A nanobody against a DUF1902 domain-containing protein, one mutant at a time

The target is a DUF1902 domain-containing protein from Methylobacterium: MALFIVQIAYDVDAEVWYVDKSDVEGLRAEAPTSDALIARIPTMAAELLEENEPGLGEVAIEIIAHRHARISISAAA
The starting binder is a nanobody, numbered sequentially along the chain: EVQLVESGGGQVETGGSLRLSCQASGSNFEYYDMAWFRQRPGKEREFVATITAVRGEKTYGSSVKGRFTISRDNAKSTVYLQMNSLKPEDTAVYYCYAMHEDGLSWGQGTQVTVSS

Predicted complex (target, then binder):
């Protein structure tokens, strides 16, 4: 069974989640929330793979979300 | 329903240039992520280029990078593919595709033929 990895990230300036990297060629999408983007990815991947790589059968999609934060921890005086 | 209509295909000699256009129906084009795919004779449909709606990120297939440029004009609801330094291997039917709130839509295709 083939495995396709799709990485999503958040763009703070554009205020959208977006596909950062994808093993599925042409899978580029943006959504205002990670839940909305994650919900769309399997359907979009299936449509693209059926057109571009027919005959694969059942495939696995792994969705990895990255979000970073910077924090400051005060030094004790 | 989103309908996509490609134009600008034709016949050109090796080393030449063509510009494809794809006009989308509907009022929400500025929110669509747009792409081009192609199907060469006897081959599966393959990725050519994409441009995202909000971030405007452009990504290209390795075989066309440096020669093809995707762009969009939201006022005209149109995405473009500028194809330079064309090779016989670029001969294909080129398909426009849109990702929108209701799913994916594909155009009917436009033929590009590059003669040697």
């Amino acid at each position: 069974m083939a495995l396709f990895i799709v990485q999503i990230a958040y763009d703070v300036d554009a205020e959208v989640w977006y596909v950062d990297k994808s093993d599925v060629e042409g899978l580029r999408a943006e959504a205002p929330t990670s839940d909305a983007l994650i919900a769309r990815i399997p359907t979009m991947a299936a449509e693209l793979l059926e057109e571009n790589e027919p005959g694969l059968g059942e495939v696995a999609i792994e969705i990895i979300a990255h979000r970073h934060a910077r924090i400051s921890i005060s030094a004790a005086a | 329903e989103v309908q996509l209509v490609e134009s600008g295909g034709g016949q050109v000699e090796t080393g030449g240039s063509l510009r494809l256009s794809c006009q989308a129906s509907g009022s929400n084009f500025e929110y669509y992520d747009m792409a081009w795919f192609r199907q060469r004779p006897g081959k599966e449909r393959e990725f050519v280029a994409t441009i995202t709606a909000v971030r405007g990120e452009k990504t290209y297939g390795s075989s066309v990078k440096g020669r093809f440029t995707i762009s969009r004009d939201n006022a005209k609801s149109t995405v473009y593919l500028q194809m330079n330094s064309l090779k016989p291997e670029d001969t294909a039917v080129y398909y426009c595709y849109a990702m929108h709130e209701d799913g994916l839509s594909w155009g009917q295709g436009t033929q590009v033929t590059v003669s040697s």
All structures and outcomes here are computed, read from how a model scores the interface; none is measured.

1. The first mutant is Thr59Ala + Glu101Tyr + Gly103Glu. In the baseline, Thr59 in CDR2 lightly touches the target's Arg28, and Glu101 in CDR3 lightly touches the target's Arg40. Gly103, also in CDR3, has no steady contact. The triple mutant is predicted to leave this binder far less able to bind the target, so the baseline stays. The model cannot place the mutant reliably, which leaves no new contacts to compare and no way to say which substitution does the harm.

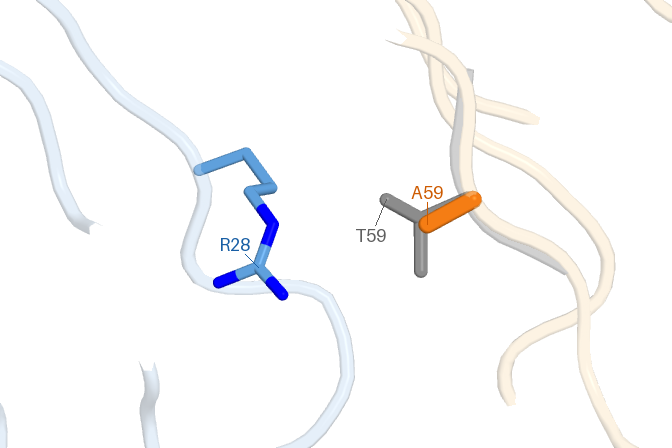
Thr59Ala beside the target's Arg28, laid onto the earlier pose, with the old side chain gray, the new one orange and the target's residues blue. Throughout, dashed lines are the polar contacts of just the one model drawn; some don't hold up in repeat predictions, and the text doesn't count them.

2. Next comes Thr50Ile + Arg55Gln + Tyr97Ile. Thr50 in CDR2 packs against the target's Arg28. Arg55, also in CDR2, packs against Asp11, Val16, Tyr18 and Glu30, forms a salt bridge with Asp11, and hydrogen-bonds to Glu30 through its backbone. Tyr97 in CDR3 hydrogen-bonds to the backbone of Gly26 and packs on Leu48. Engineered into the baseline, these substitutions are predicted to loosen binding severely, and they are dropped. Again no dependable pose emerges. A likely contributor is that glutamine, being uncharged, cannot form the salt bridge to Asp11.

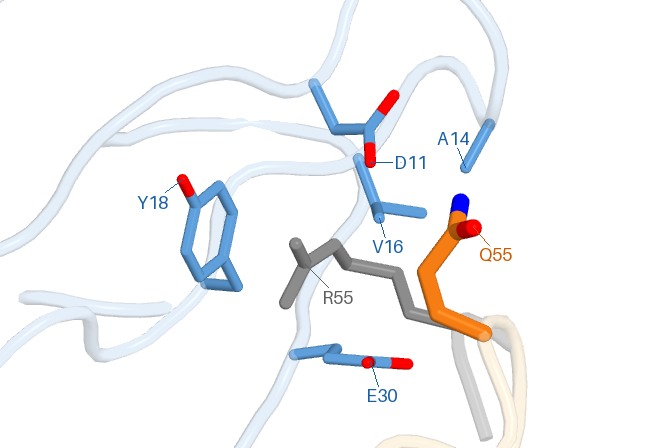
Arg55Gln laid onto the earlier pose, near the target's Asp11, Ala14, Val16, Tyr18 and Glu30.

3. This mutant is Glu57Asp + His100Trp. Glu57 in CDR2 grazes the target's Tyr18, Val19 and Arg28, while His100 in CDR3 hydrogen-bonds to Arg40 through its backbone. Should both substitutions be made, recognition of the target is predicted to deteriorate, and the baseline is unchanged. The model is unsure where the mutant sits. Aspartate keeps the charge of glutamate on a shorter side chain, and tryptophan is much bulkier than histidine, but nothing here shows which change matters.

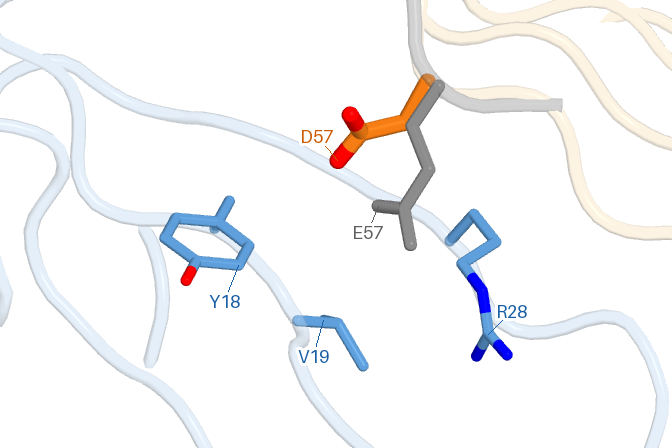
Glu57Asp near the target's Tyr18, Val19 and Arg28.

4. Arg55Lys + Gly103Ser returns to two positions already seen. Arg55 still holds its salt bridge to the target's Asp11 and its packing around Val16, Tyr18 and Glu30; Gly103 still has no steady contact. In shorthand, mutant against baseline: predicted much worse, and not carried forward. No trustworthy placement is available. Lysine is also positively charged, so the result hints that charge alone may not replace arginine here, though the serine is not ruled out as a cause.

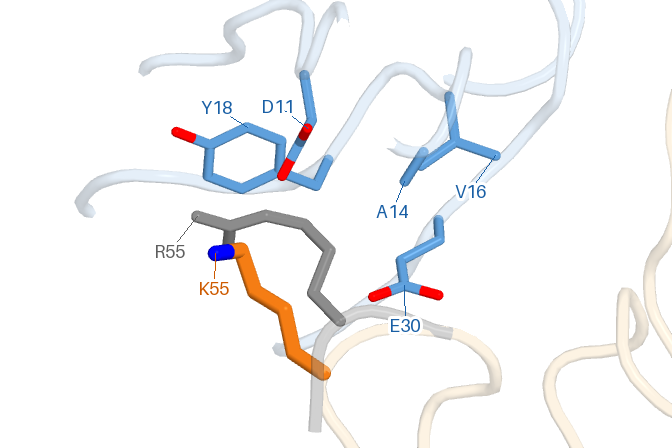
Arg55Lys near the target's Asp11, Ala14, Val16, Tyr18 and Glu30.

5. The mutant is Asp33Ala + Glu57Phe + Glu101Asp. Asp33 in CDR1 hydrogen-bonds to the backbone of the target's Glu30, yet its negative charge lies close to that residue's own. Glu57 and Glu101 make only light contacts, the first with Tyr18, Val19 and Arg28, the second with Arg40. Honestly, this mutant looks like a step backward in the predictions, and the baseline holds. Its pose is too uncertain to read. Alanine removes the like charge but also the side chain's ability to hydrogen-bond, which may be part of the cost.

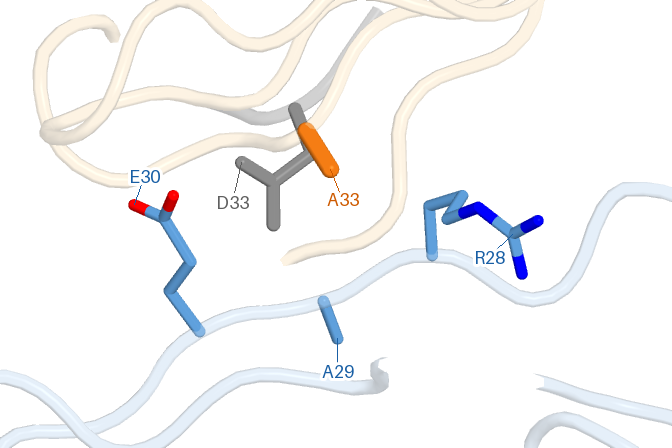
Asp33Ala near the target's Arg28, Ala29 and Glu30.

6. Asp33Ser + Gly103Tyr tries a different residue at position 33, where Asp33 bonds to the backbone of the target's Glu30 despite the like charge nearby. Gly103 has no steady contact. The binder bearing this pair is predicted to engage the target more tightly than the baseline does, and it becomes the new baseline. Ser33 now hydrogen-bonds to the backbone of Arg28, and Tyr103 gains no steady contact. Elsewhere, Thr50 picks up packing on Gly26 and Met99 loses Ala29. Serine probably helps by staying polar without a negative charge beside Glu30, but the tyrosine's share is unknown.

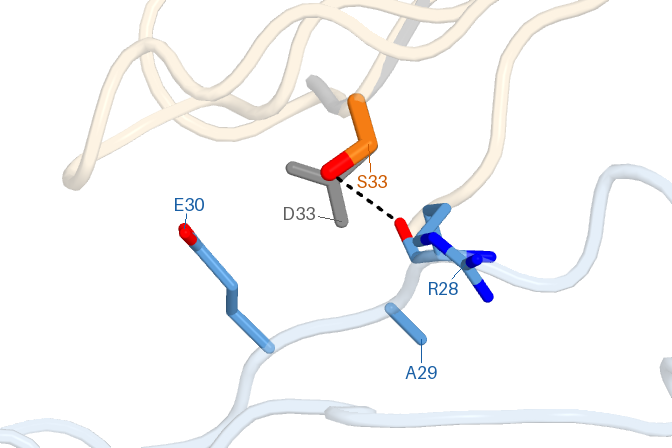
Asp33Ser near the target's Arg28, Ala29 and Glu30.

7. Arg55Lys + Leu104Phe is built on the new baseline. Arg55 has the same contacts as before, and Leu104 in CDR3 packs on the target's Met44 and Glu47. The double mutant is thought to leave this binder far less able to bind the target, and it is set aside. This time the pose is readable: Lys55 keeps the salt bridge to Asp11 and the backbone hydrogen bond to Glu30 but loses its packing on Glu30, while Phe104 keeps Glu47 and loses Met44. Val54 gains packing on Glu30. The lost packing may contribute, though it looks small beside so large a predicted drop.

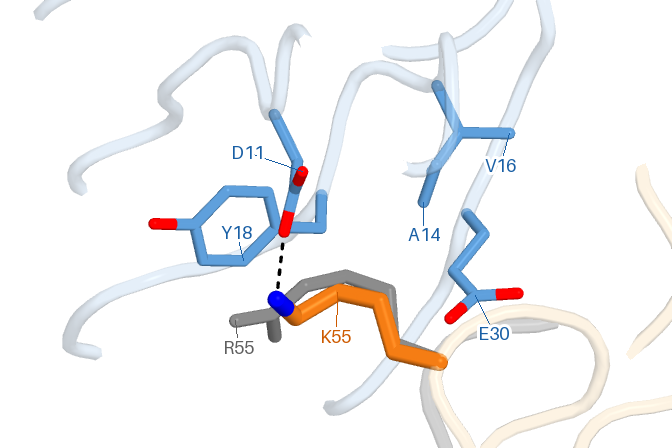
Arg55Lys near the target's Asp11, Ala14, Val16, Tyr18 and Glu30.

8. Now Thr59Phe + Met99Gln + Glu101Ile. Thr59 lightly touches the target's Arg28, Met99 in CDR3 packs on Arg28 and Met44, and Glu101 packs on Arg40 and hydrogen-bonds to it through its backbone. Engineered into the baseline, the three substitutions are predicted to tighten binding, and they are carried forward together. Phe59 packs on Arg28, and Gln99 hydrogen-bonds to the backbones of Gly26 and Arg28. Ile101 packs on Ala31, Ala36, Leu37 and Arg40 and keeps the backbone bond. Arg45 gains a backbone-to-backbone bond with Glu51, while Thr50 and Thr52 lose some packing. Greasy isoleucine plausibly suits the alanines and leucine, but the trio is not separated.

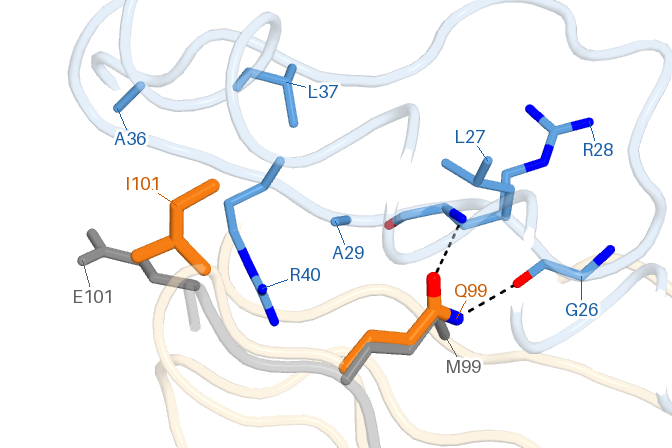
Glu101Ile and Met99Gln near the target's Gly26, Leu27, Arg28, Ala29, Ala36, Leu37 and Arg40.

9. Asn28Thr + Ala53Ser + Phe59Thr follows. Asn28 in CDR1 has no steady contact, Ala53 in CDR2 brushes the target's Glu30, and Phe59 packs on Arg28. Should these be made, recognition is predicted to deteriorate, so the baseline remains. Thr28 still touches nothing steadily, Ser53 forms a backbone hydrogen bond to Glu30, and Thr59 merely grazes Arg28. Thr52 regains packing on Arg28 and Glu30, but Arg45 loses its backbone bond to Glu51 and Ile101 its packing on Leu37. With gains and losses mixed, the contacts do not settle the cause.

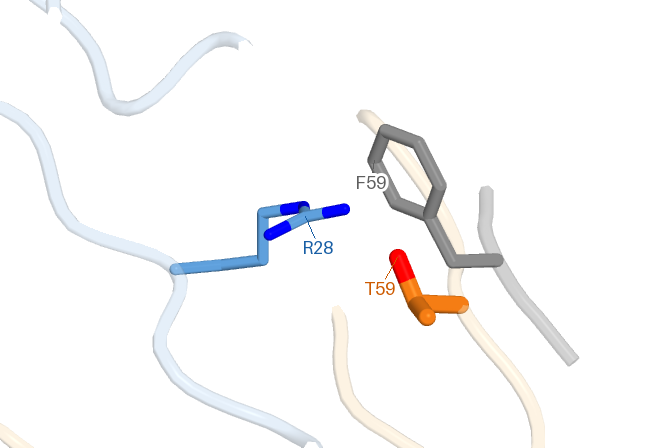
Phe59Thr beside the target's Arg28.

10. The next mutant is Ser33Asp + Thr52Ile + Tyr103Leu. Ser33 hydrogen-bonds to the backbone of the target's Arg28, Thr52 in CDR2 hydrogen-bonds to Glu30, and Tyr103 only brushes Arg40. Mutant against baseline, the predicted entry reads: far worse, baseline retained. The model offers no pose worth interpreting. Two features could hurt: aspartate brings back a negative charge near Glu30, and isoleucine's side chain cannot hydrogen-bond.

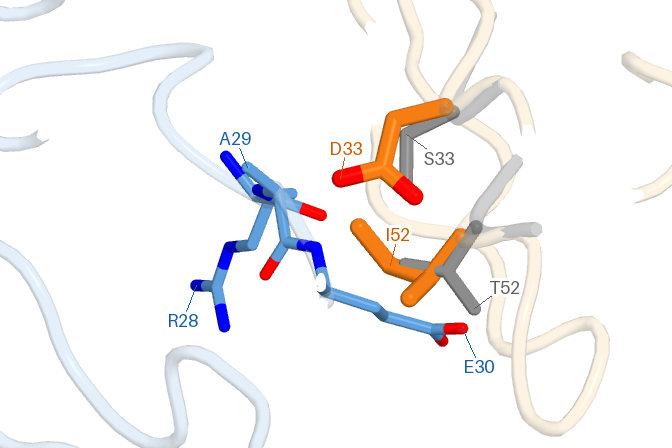
Ser33Asp and Thr52Ile laid onto the earlier pose, near the target's Arg28, Ala29 and Glu30.

11. Arg55Glu + Gln99Arg + Leu104Tyr alters three contact residues: Arg55 with its salt bridge to the target's Asp11, Gln99 with its hydrogen bonds to the backbones of Gly26 and Arg28, and Leu104 with its packing on Met44 and Glu47. Honestly, the mutant looks like a large step backward by prediction, and the baseline is kept. No reliable arrangement is found. Glutamate reverses the charge at position 55, so it would likely repel Asp11 where arginine attracts it.

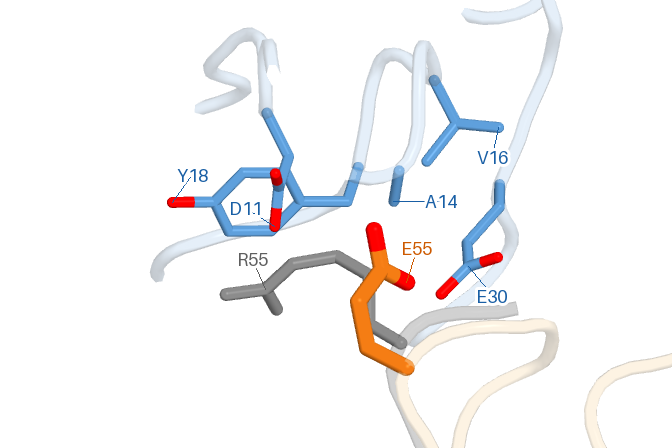
Arg55Glu laid onto the earlier pose, near the target's Asp11, Ala14, Val16, Tyr18 and Glu30.

12. In Thr52Tyr + Ala53Ser + Asp102Glu, Thr52 starts with its hydrogen bond to the target's Glu30, Ala53 brushes Glu30, and Asp102 in CDR3 brushes Arg40. The binder bearing these substitutions is predicted to engage the target much less tightly than the baseline does, and it is not adopted. Yet Tyr52 packs on Tyr18, Arg28, Ala29 and Glu30 and hydrogen-bonds to the backbone of Val19. Ser53 bonds to Glu30 through both backbone and side chain, Glu102 still only brushes Arg40, and Val54 gains packing on Glu30. The contacts do not explain the drop; a longer list of them is no guarantee of better predicted binding.

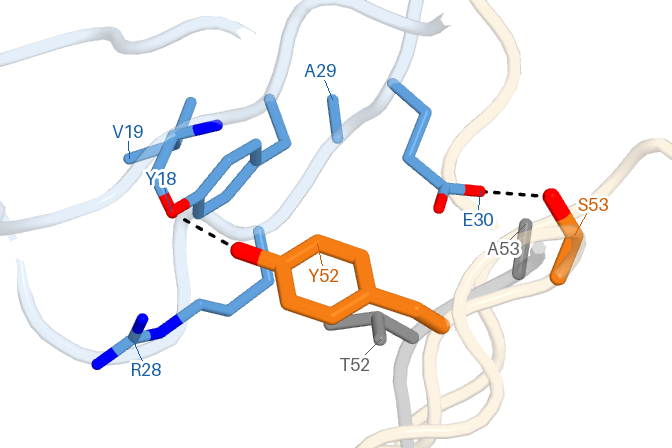
Thr52Tyr and Ala53Ser near the target's Tyr18, Val19, Arg28, Ala29 and Glu30.

13. Ala53Ser + Tyr103Gly is a smaller change. Ala53 brushes the target's Glu30 and Tyr103 brushes Arg40. The pair is thought to leave this binder less able to bind the target, and the baseline stands. Ser53 does hydrogen-bond to Glu30, and Gly103 still grazes Arg40. Meanwhile, Tyr97 loses a hydrogen bond to Glu47 and Ile101 loses its packing on Leu37. Those losses may outweigh the new bond, but the two substitutions are not separated.

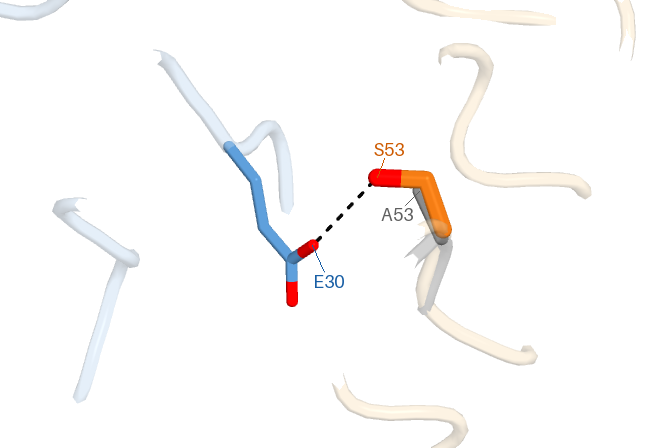
Ala53Ser beside the target's Glu30.

14. Tyr31Arg + Ala53Ser + Phe59Thr + Tyr103Gly contains the previous pair plus two more. Tyr31 in CDR1 has no steady contact, Ala53 brushes the target's Glu30, Phe59 packs on Arg28, and Tyr103 brushes Arg40. Engineered into the baseline, the set is predicted to tighten binding, and it becomes the new baseline. Ser53 hydrogen-bonds to Glu30, Thr59 only grazes Arg28, and neither Arg31 nor Gly103 has a steady contact. Tyr97 swaps its hydrogen bond to Glu47 for packing, and Gln99 adds packing on Arg28 and Met44. Since the previous pair alone is predicted to be worse, Tyr31Arg and Phe59Thr, together or singly, seem to make the difference; the contacts do not show how.

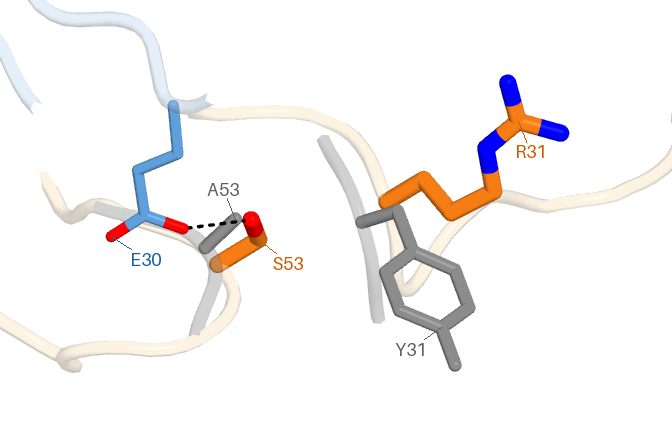
Ala53Ser and Tyr31Arg, with the target's Glu30.

15. The mutant is Ser33Asp + Ser53Ala + Gln99Met + Ile101Glu. Ser33 bonds to the backbone of the target's Arg28 and Ser53 to Glu30. Gln99 bonds to the backbones of Gly26 and Arg28 and packs on Arg28 and Met44, while Ile101 packs on Ala31, Leu37 and Arg40. Should all four be made, recognition is predicted to deteriorate sharply, and the baseline stays. Asp33 packs on Ala29 and bonds to the backbone of Glu30, with like charges close again. Ala53 merely brushes Glu30, Met99 packs only on Met44, and Glu101 only grazes Arg40. Trp106 also loses packing on Leu48 and Glu51. Lost polar and greasy contacts together probably account for the fall.

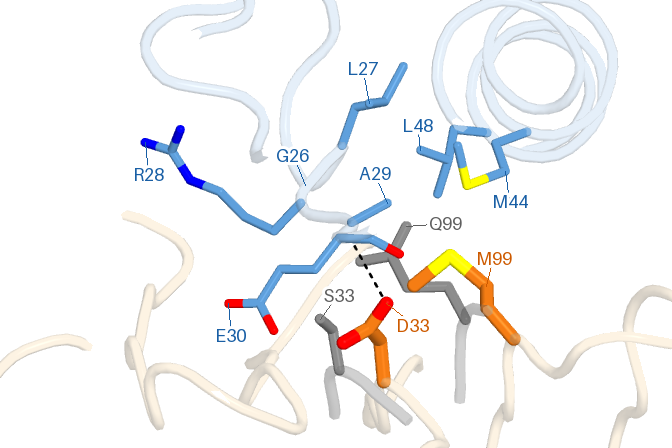
Gln99Met and Ser33Asp near the target's Gly26, Leu27, Arg28, Ala29, Glu30, Met44 and Leu48.

16. Thr50Asp + Arg55Met pairs two CDR2 positions: Thr50, packed on the target's Arg28, and Arg55, salt-bridged to Asp11. Logged against the baseline, the mutant is predicted to be far worse and goes no further. Asp50 gains a salt bridge with Arg28, and Thr59 a hydrogen bond to it. Met55 keeps its packing on Asp11, Val16 and Tyr18 and its backbone bond to Glu30, but not the salt bridge or the packing on Glu30. Ser33 loses its bond to the backbone of Arg28. Methionine has no charge to offer Asp11, and the new salt bridge apparently does not compensate.

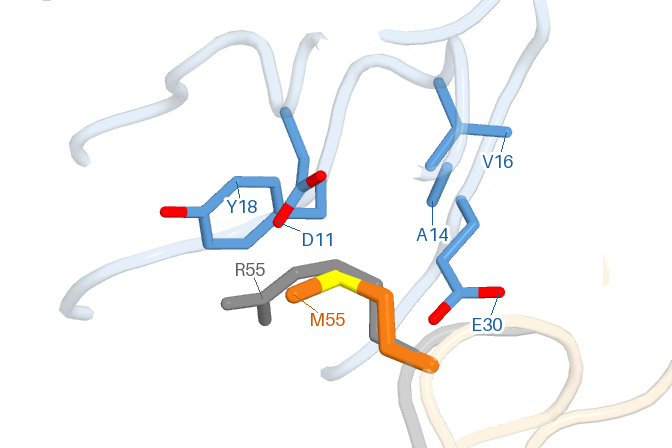
Arg55Met near the target's Asp11, Ala14, Val16, Tyr18 and Glu30.

17. Val54Asp + Ile101Tyr + Leu104Pro changes three residues with greasy side chains. Val54 in CDR2 packs on the target's Ala14 and Val16 and hydrogen-bonds to Glu30 through its backbone; Ile101 packs on Ala31, Leu37 and Arg40; Leu104 packs on Met44 and Glu47. Honestly, this mutant looks like a major step backward in the predictions, and the baseline is unchanged. Its placement is not dependable. A charged aspartate is a poor match for Ala14 and Val16, which may be one reason among several.

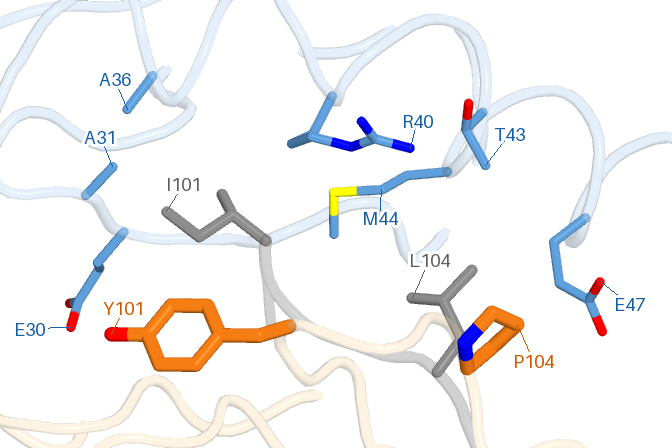
Ile101Tyr and Leu104Pro laid onto the earlier pose, near the target's Glu30, Ala31, Ala36, Arg40, Thr43, Met44 and Glu47.

18. In Thr52Asn + Arg55Glu + Tyr97Thr, Thr52 packs on the target's Arg28 and hydrogen-bonds to Glu30, Arg55 holds Asp11, and Tyr97 packs on Glu47 and Leu48. The binder bearing this trio is predicted to engage the target far less tightly than the baseline does, and it is discarded. The modelled pose is again too doubtful to use. Putting a negative charge opposite Asp11 is the likeliest single problem, though the other two substitutions may add to it.

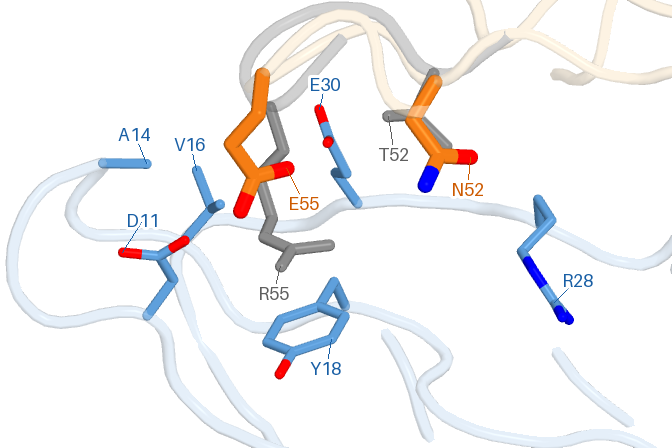
Arg55Glu and Thr52Asn laid onto the earlier pose, near the target's Asp11, Ala14, Val16, Tyr18, Arg28 and Glu30.

19. Ser33Asp + Ser53Gly + Glu57Asp begins from Ser33 bonded to the backbone of the target's Arg28, Ser53 bonded to Glu30, and Glu57 brushing Tyr18 and Val19. The mutant is thought to leave this binder far less able to bind the target, so the baseline stands. Asp33 packs on Ala29 and bonds to the backbone of Glu30, close to its like charge. Gly53 only brushes Glu30, and Asp57 has no steady contact. Tyr97 loses Glu47, and Gln99 loses its bond to Gly26 and its packing on Arg28. Glycine has no side chain to replace the serine's bond, a plausible part of the loss.

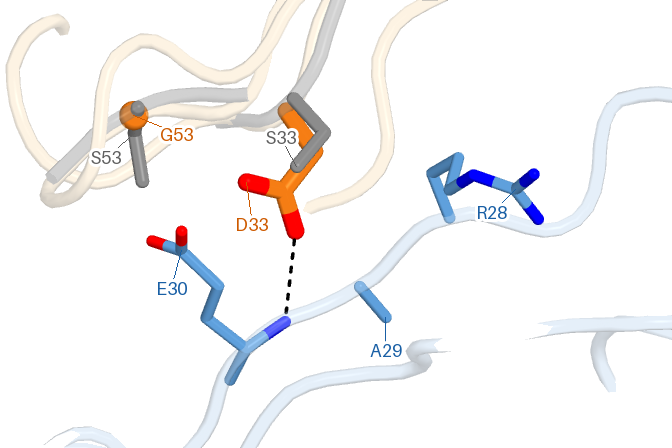
Ser33Asp and Ser53Gly near the target's Arg28, Ala29 and Glu30.

The best design overall is the mutant from paragraph 14, predicted to bind far better than the starting nanobody. It differs from the start by Tyr31Arg, Asp33Ser, Ala53Ser, Met99Gln and Glu101Ile; positions 59 and 103 are back to their original residues.

The best design: EVQLVESGGGQVETGGSLRLSCQASGSNFERYSMAWFRQRPGKEREFVATITSVRGEKTYGSSVKGRFTISRDNAKSTVYLQMNSLKPEDTAVYYCYAQHIDGLSWGQGTQVTVSS

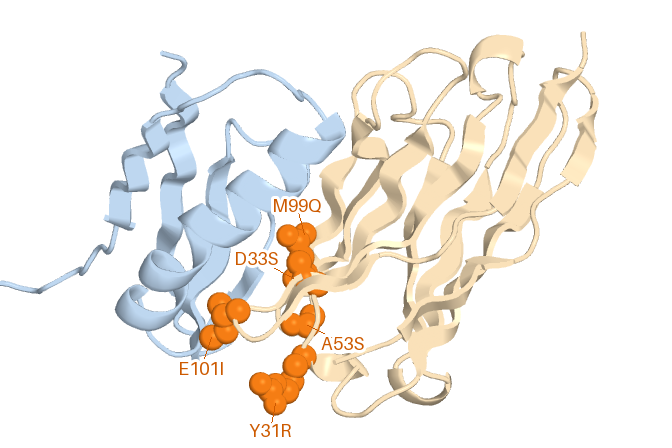
The whole complex, with the target pale blue, the binder pale orange, and the side chains that differ from the start shown as orange spheres.

What this target wants from a binder

The predictions most consistently favor arginine at binder position 55, where it pairs with the target's Asp11 and packs around Val16, Tyr18 and Glu30. Lysine, glutamine, glutamate and methionine all accompany large predicted losses, though never as the only substitution.

Near the target's Arg28 and Glu30, small polar side chains look best. Serine at 33 is favored over aspartate, which puts a negative charge beside Glu30, and over alanine, which cannot hydrogen-bond through its side chain. Threonine at 52 outlasts isoleucine, tyrosine and asparagine. Serine at 53 is less certain, since it appears in both losing and winning mutants.

In CDR3, glutamine at 99 reaches the backbones of Gly26 and Arg28, and isoleucine at 101 covers Ala31, Leu37 and Arg40. Leucine at 104 and tyrosine at 97 also seem worth keeping, as does valine at 54 in CDR2, because every mutant that replaces them is predicted to be worse. The framework residues Phe37, Glu44, Arg45, Phe47 and Trp106 add contacts but are never varied, so their importance is untested.

The predictions advise against losing the positive charge facing Asp11, adding negative charge near Glu30, and trading greasy side chains for charged ones beside Ala14 and Val16. They also warn against judging a mutant by its number of contacts. Most substitutions are tested in groups, so these lessons are best treated as leads to test one at a time.